User: The target is a DUF5318 domain-containing protein from Corynebacterium: MSISRRVIDRSLDRRRTLSQVRGAERFVGDATPRLLSSAEVLGQAVDRPCPVCGKSDLRETLWIHGDVLGEKSGTARSVREINGVIDALVNVQQDAEFSIHTVEVCMKCRWNHLIREELIGITIDNQETRLVE

The starting design is a 94-residue minibinder: NEEEEKRNRISPEDLEEFRRLNKEMLDLMRKYADPKIKRFIDGVFSDLRKLLIKAKNDPRLAKKALMFMMEFAEIYIFLLEMAKKRQERQRGRQ

Predicted structure:
């Protein structure tokens, strides 16, 4: 059994989007009701202020995506739940590829941005066979 | 309006569905999951209890919390049903 993990940092995209907002080229405050609800219920507060309004209302929420999850792909999860999903997939010996998206959300001005993606692969090895004498 | 207010509160039907999902999940866990998975689920329930205490005067937040917990139970049932089917195929090969 092996688990692979690759992290994609979206901070450059975030910085570009913020520049467009500050230049009045882009509207902010478009967080959907579901994103706001996930941030409220499952999100973790972070110490950094909202980059748009400056208030201490920024939260991070995690979203899981993957075909192995069927209808539950694209849903918000806590860190504890994500670790539980990985352990369950290993327990049922299921090969899987999925991603975890971390989205920051301001609960005041509704700024939101993807800040990180984590690509996770689970590969279940076949039963070991002796090939060497 | 009155219909929106009902959607923002936990109903008796919501509670019955949660109890059904929770029982189904725990029954499958007993048969098909190891103790580490059980500890993770116990942790999620602990998080839910803390949130519900915080939300005792906020029915909207309590409803949201229950809906997310039901989604949690559904994904675990889905994964544990795969484990059940796998074991049944292995048993049928004997």
């Amino acid at each position: 059994m092996s688990i692979s993990r690759r992290v994609i940092d979206r901070s450059l995209d975030r910085r570009r989007t913020l520049s467009q907002v500050r230049g009045a080229e882009r509207f902010v405050g478009d967080a959907t009701p579901r994103l706001l609800s996930s941030a409220e219920v499952l999100g973790q507060a972070v110490d950094r202020p909202c980059p748009v309004c400056g208030k201490s209302d920024l939260r991070e929420t995690l979203w899981i995506h993957g075909d192995v999850l069927g209808e539950k792909s694209g849903t918000a999860r806590s860190v504890r739940e994500i670790n539980g999903v990985i352990d369950a997939l290993v327990n049922v010996q299921q090969d899987a590829e999925f991603s975890i998206h971390t989205v920051e959300v301001c609960m005041k001005c509704r700024w939101n941005h993807l800040i990180r993606e984590e690509l996770i692969g689970i590969t279940i090895d076949n039963q070991e066979t002796r090939l060497v004498e | 309006n009155e219909e929106e207010e009902k959607r923002n509160r936990i109903s008796p039907e919501d509670l019955e569905e949660f109890r059904r999902l929770n029982k189904e999940m725990l029954d499958l866990m007993r048969k098909y999951a190891d103790p580490k998975i059980k500890r993770f689920i116990d942790g999620v329930f602990s998080d839910l209890r803390k949130l519900l205490i915080k939300a005792k005067n906020d029915p909207r937040l309590a409803k949201k919390a229950l809906m997310f917990m039901m989604e949690f139970a559904e994904i675990y049932i889905f994964l544990l049903e795969m484990a059940k089917k796998r074991q049944e195929r292995q048993r049928g090969r004997q």

Where do they meet?

Advisor: The binder's third and fourth helices cover a largely helical site. There the target offers hydrophobic side chains, including Val41, Leu69, Val85 and Val92, among charged ones such as Arg34, Lys72, Arg80 and Glu81. All structures and outcomes here are model predictions, plausible but untested by experiment.

User: What does Tyr76Trp do?

Advisor: The binder's Tyr76 lies against target Gly84 and Ala88 and hydrogen-bonds to the backbone of Gly84 and Val85. With tryptophan, predicted affinity increases greatly, making this the parent, the design that further substitutions build on. The packing stays without those hydrogen bonds, so the broader ring probably covers these small residues better.

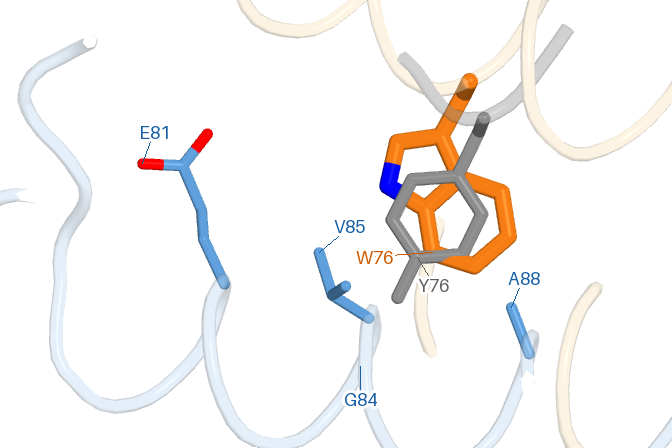
Tyr76Trp by target Gly84 and Ala88, with the old side chain gray, the new one orange and target residues blue. Here and below, any dashes link polar atoms that lie close in one sampled model; the text goes by what most predictions agree on, which may be fewer bonds.

User: And Ile75Lys?

Advisor: Ile75 rests on target Lys72 and Arg77. The variant ranks far lower than the parent. It has no reliable bound arrangement, plausibly because lysine brings positive charge to two positive neighbours.

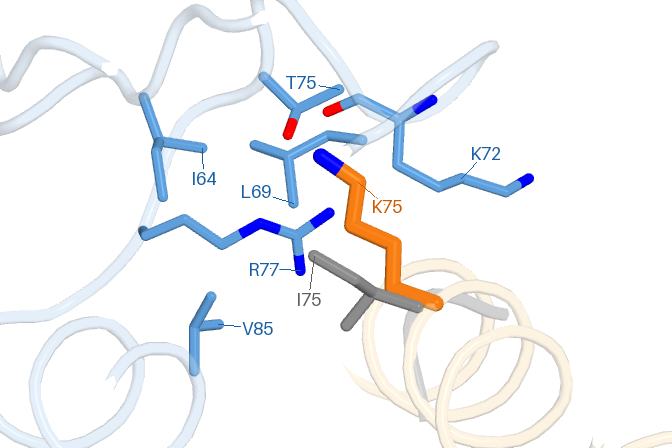
Ile75Lys laid onto the parent's pose, near target Lys72 and Arg77.

User: What about Glu74Ser?

Advisor: Glu74 forms a salt bridge with target Lys72. Predicted affinity is essentially unchanged, and the parent stays. Serine hydrogen-bonds to the same lysine, which may compensate.

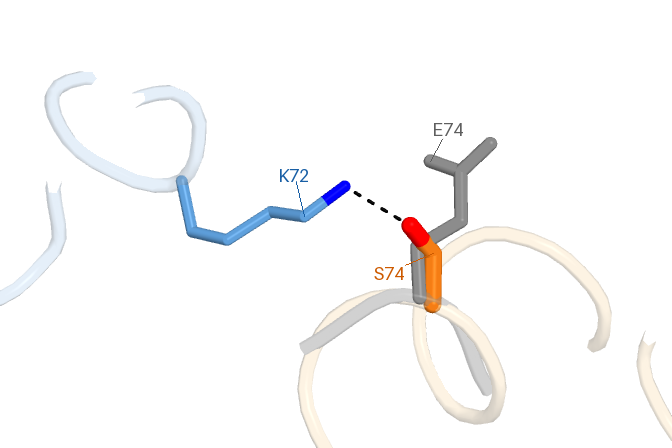
Glu74Ser beside target Lys72.

User: How does Glu71Tyr fare?

Advisor: Glu71 has a salt bridge to target Arg34 and a backbone hydrogen bond with Arg77. This variant is predicted to bind far more weakly. Its placement is uncertain, perhaps because a bulky neutral ring replaces an acid near two arginines.

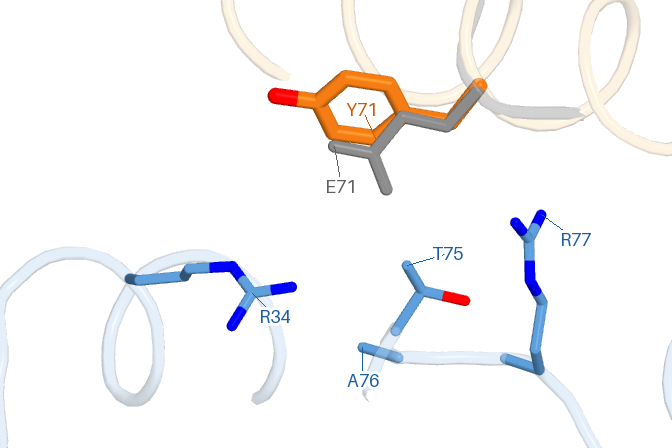
Glu71Tyr near target Arg34 and Arg77.

User: And Asp47Trp?

Advisor: Asp47, on the third helix, pairs with target Arg80. Predicted affinity decreases sharply. No dependable pose emerges; the lost salt bridge, the added bulk or both could be responsible.

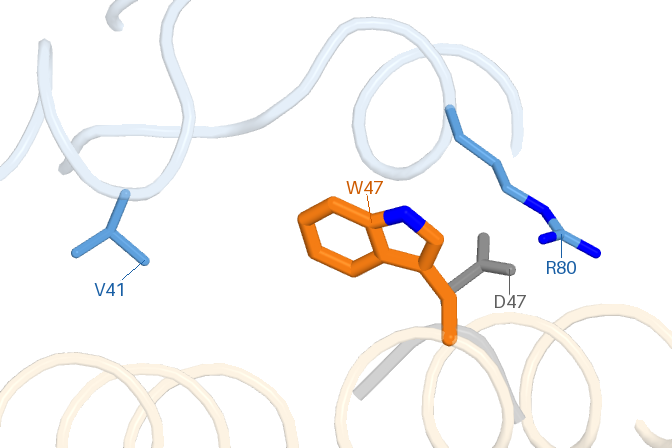
Asp47Trp laid onto the parent's pose, with target Val41 and Arg80.

User: What happens with Leu61Ile?

Advisor: Leu61 touches target Glu40. The variant ranks lower. Isoleucine keeps that contact, while binder Met82 loses target Gln94. Branching nearer the backbone may suit the helix less, though the contacts give no clear cause.

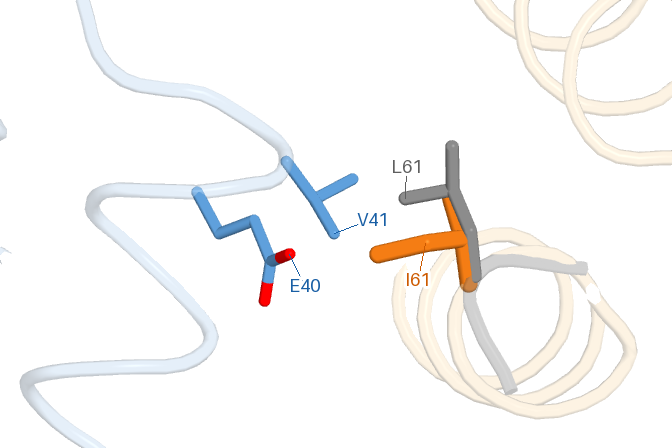
Leu61Ile beside target Glu40 and Val41.

User: And Arg86Pro?

Advisor: Arg86 lies against target Val92 and Gln93, hydrogen-bonding to Gln93 and the Val92 backbone. The design is predicted to bind worse. Proline makes no lasting contact and probably disturbs the helix. Binder Arg60 also loses its salt bridge to target Glu40.

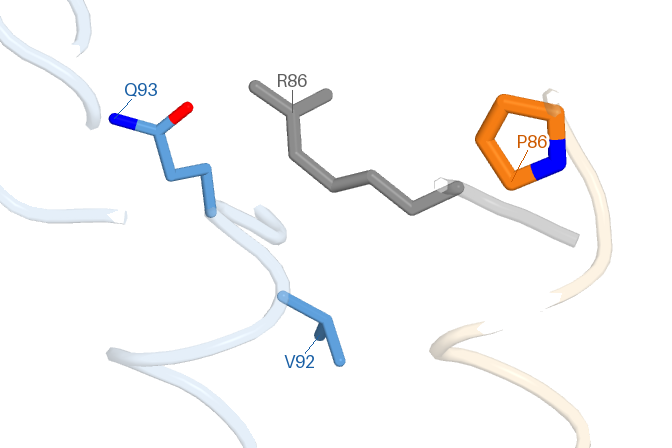
Arg86Pro near target Val92 and Gln93.

User: What does Glu71Ile give?

Advisor: The parent's Glu71 engages target Arg34 and Arg77. Isoleucine ranks far lower. The complex is again uncertain, even with a smaller replacement than tyrosine, which points toward the missing charge.

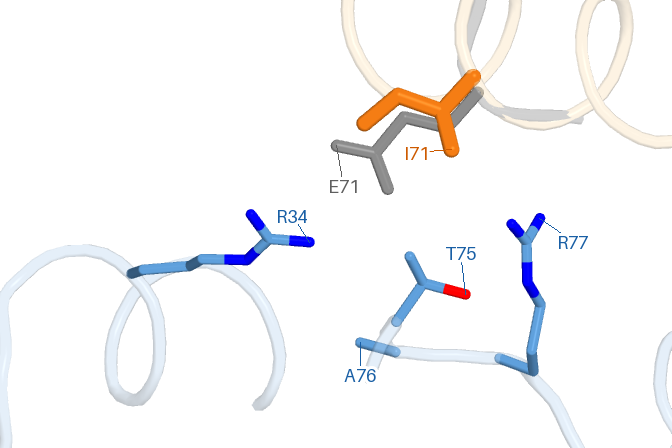
Glu71Ile laid onto the parent's pose, near target Arg34 and Arg77.

User: How about Phe78Ser?

Advisor: Phe78 covers target Val68, Leu69 and Lys72. Predicted affinity decreases steeply in this round. The binder cannot be placed with confidence, likely because a small polar side chain leaves that hydrophobic patch uncovered.

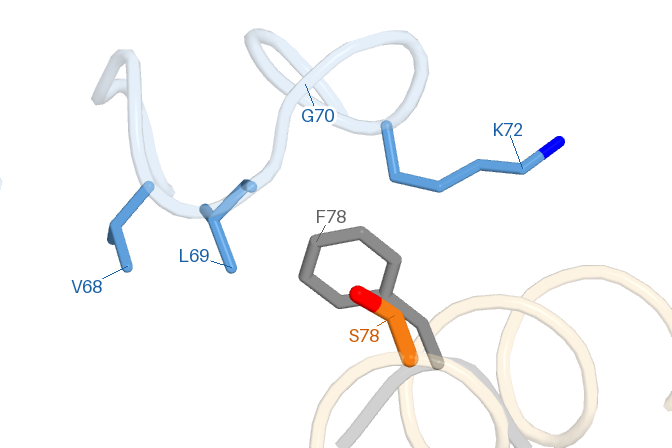
Phe78Ser by target Val68, Leu69 and Lys72.

User: And Phe68Tyr?

Advisor: Phe68 sits against target Ser37, Ser38, Val41 and Leu42. The variant is predicted to bind much worse. Tyrosine keeps only Val41 and Leu42, and binder Glu71 loses its links to target Arg34 and Arg77. The added hydroxyl seemingly fits poorly and shifts the neighbouring interface.

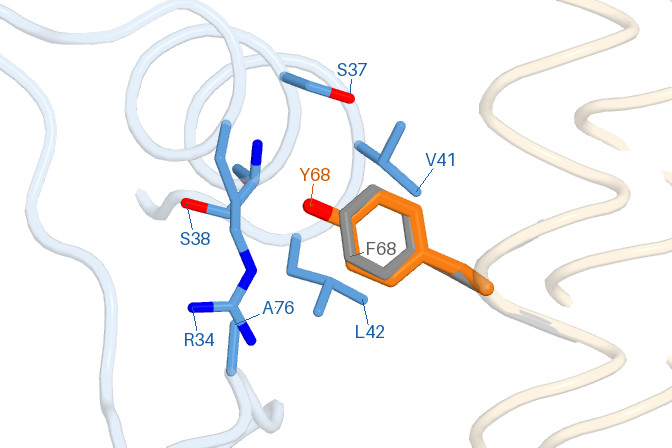
Phe68Tyr among target Ser37, Ser38, Val41 and Leu42.

User: What about Phe78Leu?

Advisor: The Phe78 ring spans target Val68, Leu69 and Lys72. Leucine ranks lower than the parent. It reaches only Leu69, although binder Leu79 gains target Leu89. The penalty is milder than with serine, suggesting that both hydrophobicity and reach matter.

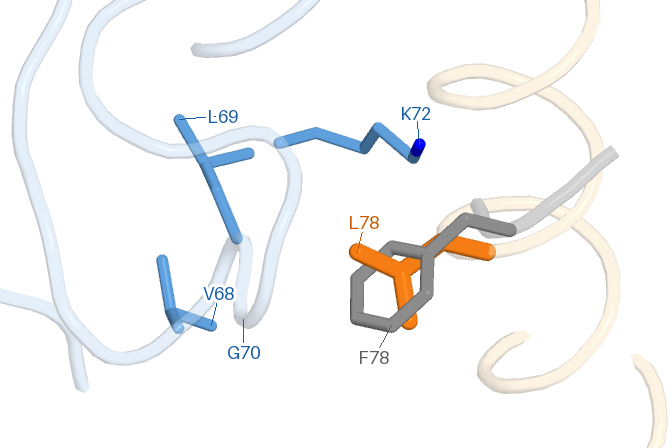
Phe78Leu by target Val68, Leu69 and Lys72.

User: And Glu71Trp?

Advisor: This replaces the acid that contacts target Arg34 and Arg77. Binding is predicted to be far weaker, with no trustworthy pose. Three different neutral replacements now agree, so this basic patch probably favors negative charge, though all three could also fit badly.

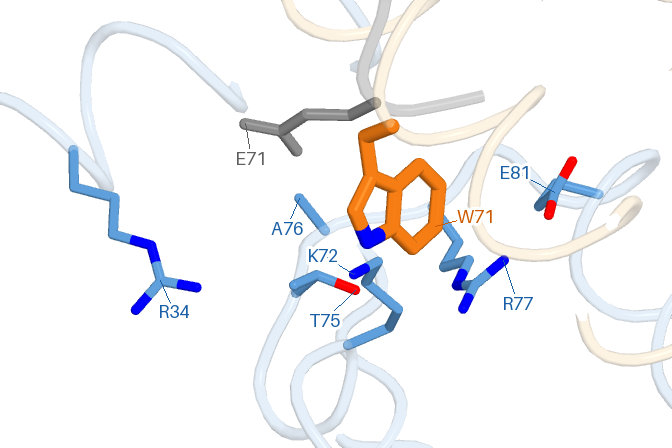
Glu71Trp near target Arg34, Lys72 and Arg77.

User: How does Arg86Tyr fare?

Advisor: Arg86 both touches and hydrogen-bonds to target Val92 and Gln93. The variant is predicted to bind more tightly and becomes the parent. Tyrosine rests on both without the hydrogen bonds, and binder Met82 gains target Leu89. Packing, which proline fails to supply, seems to matter most. The bridge from binder Arg60 to target Glu40 disappears with both substitutions, so it cannot explain their difference.

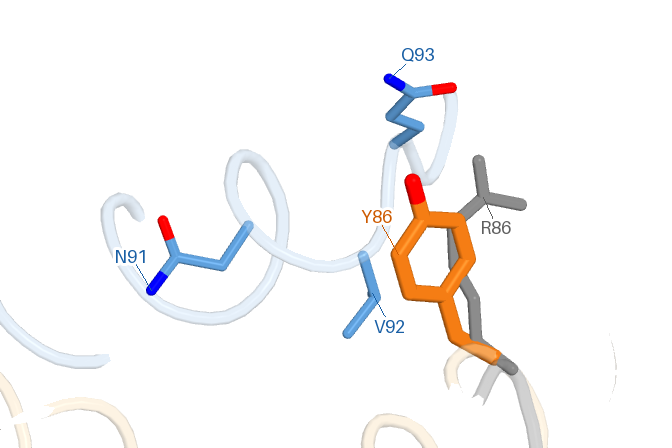
Arg86Tyr beside target Val92 and Gln93.

User: What does Arg93Gly do?

Advisor: Arg93, near the binder's end, has no persistent target contact. The variant ranks about level and is not kept. Glycine makes none either, as expected for a position outside the interface.

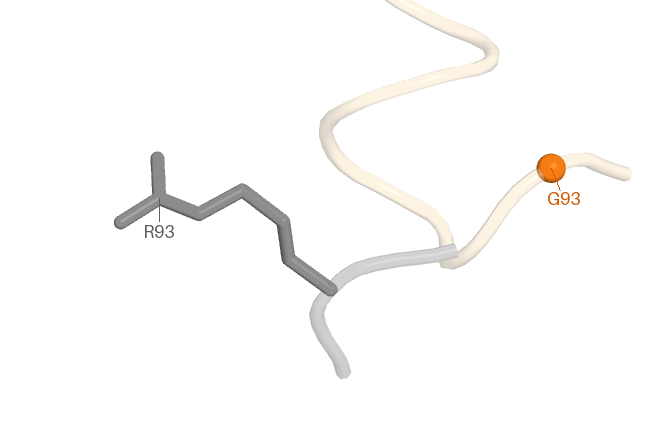
Arg93Gly with the parent laid onto the new pose and no target residue close enough to draw.

User: And Phe72Ser?

Advisor: Phe72 lies against target Glu81. Predicted affinity increases greatly, and this becomes the parent. Serine hydrogen-bonds to Glu81, probably a better partner for a carboxylate than a nonpolar ring. The third helix also appears to resettle: binder Lys36 and Ile37 gain target Asp87, and Ile37 adds Ala88. Meanwhile binder Phe40 leaves target Arg80 and Glu81, and binder Phe78 leaves target Val68.

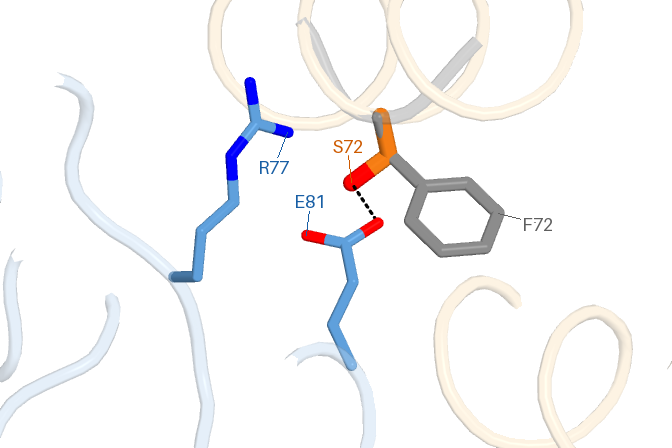
Phe72Ser near target Arg77 and Glu81.

User: What about Phe40Thr?

Advisor: Phe40 now contacts target Asn83, Gly84 and Asp87. Predicted affinity holds about steady, so the parent remains. Threonine touches target Arg80 instead, and binder Trp76 loses target Val85. A ring appears dispensable at position 40.

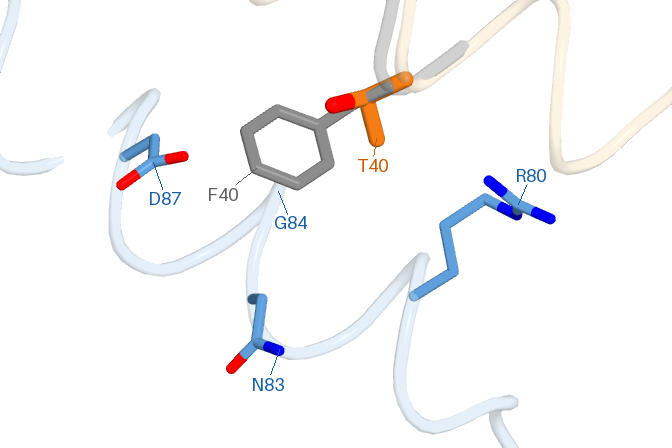
Phe40Thr with target Arg80, Asn83, Gly84 and Asp87.

User: And Leu51Ile?

Advisor: Leu51 leans on target Val41. The two designs rank much the same, and leucine stays. Isoleucine only grazes Val41, suggesting that this contact contributes little.

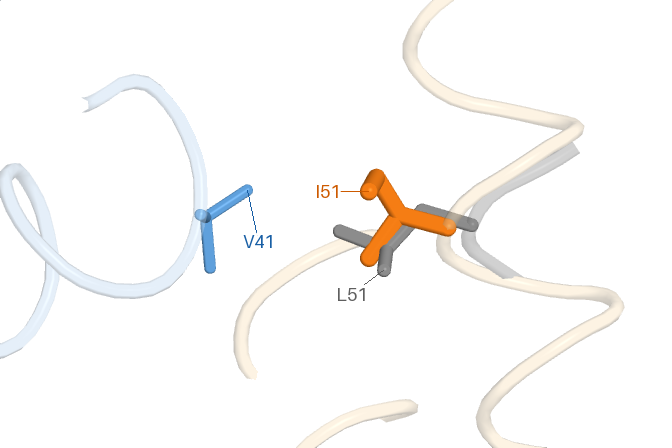
Leu51Ile beside target Val41.

User: Which design ranks highest overall?

Advisor: The one carrying Tyr76Trp, Arg86Tyr and Phe72Ser. It ranks far higher than the start, with a confidently predicted interface.

Its sequence is: NEEEEKRNRISPEDLEEFRRLNKEMLDLMRKYADPKIKRFIDGVFSDLRKLLIKAKNDPRLAKKALMFMMESAEIWIFLLEMAKKYQERQRGRQ

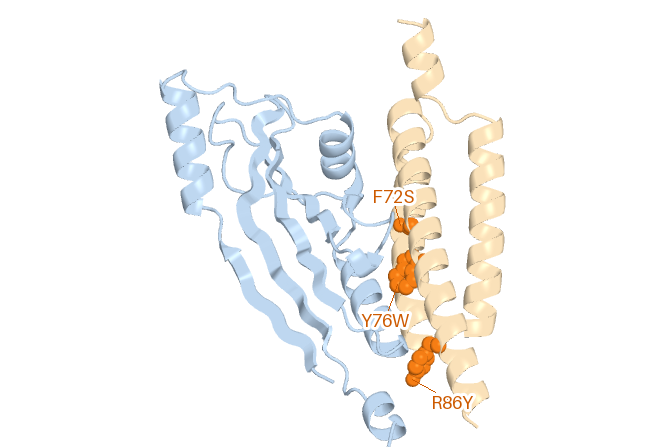
The final complex, with the target pale blue, the binder pale orange and side chains that differ from the start as orange spheres.

User: What does this target want from a binder?

Advisor: The predictions favor a fourth helix that lays aromatic rings on uncharged surfaces: Phe68 on target Val41 and Leu42, Trp76 over Gly84 and Ala88, Phe78 on Leu69, and Tyr86 on Val92 and Gln93. They also favor polar partners for target charges, with binder Asp47 facing Arg80, Ser72 bonding to Glu81, and Glu71 near Arg77, although its salt bridge to Arg34 is absent from the final model. Isoleucine suits binder position 75, and leucine suits 61. Positions 40, 51, 74 and 93 each tolerate the one substitution tried.

The predictions disfavor replacing the acids at 47 or 71 with bulky neutral residues, putting lysine at 75, adding a hydroxyl at 68 and shrinking the ring at 78. They also count against isoleucine at 61, proline at 86 and phenylalanine at 72, beside the target's Glu81.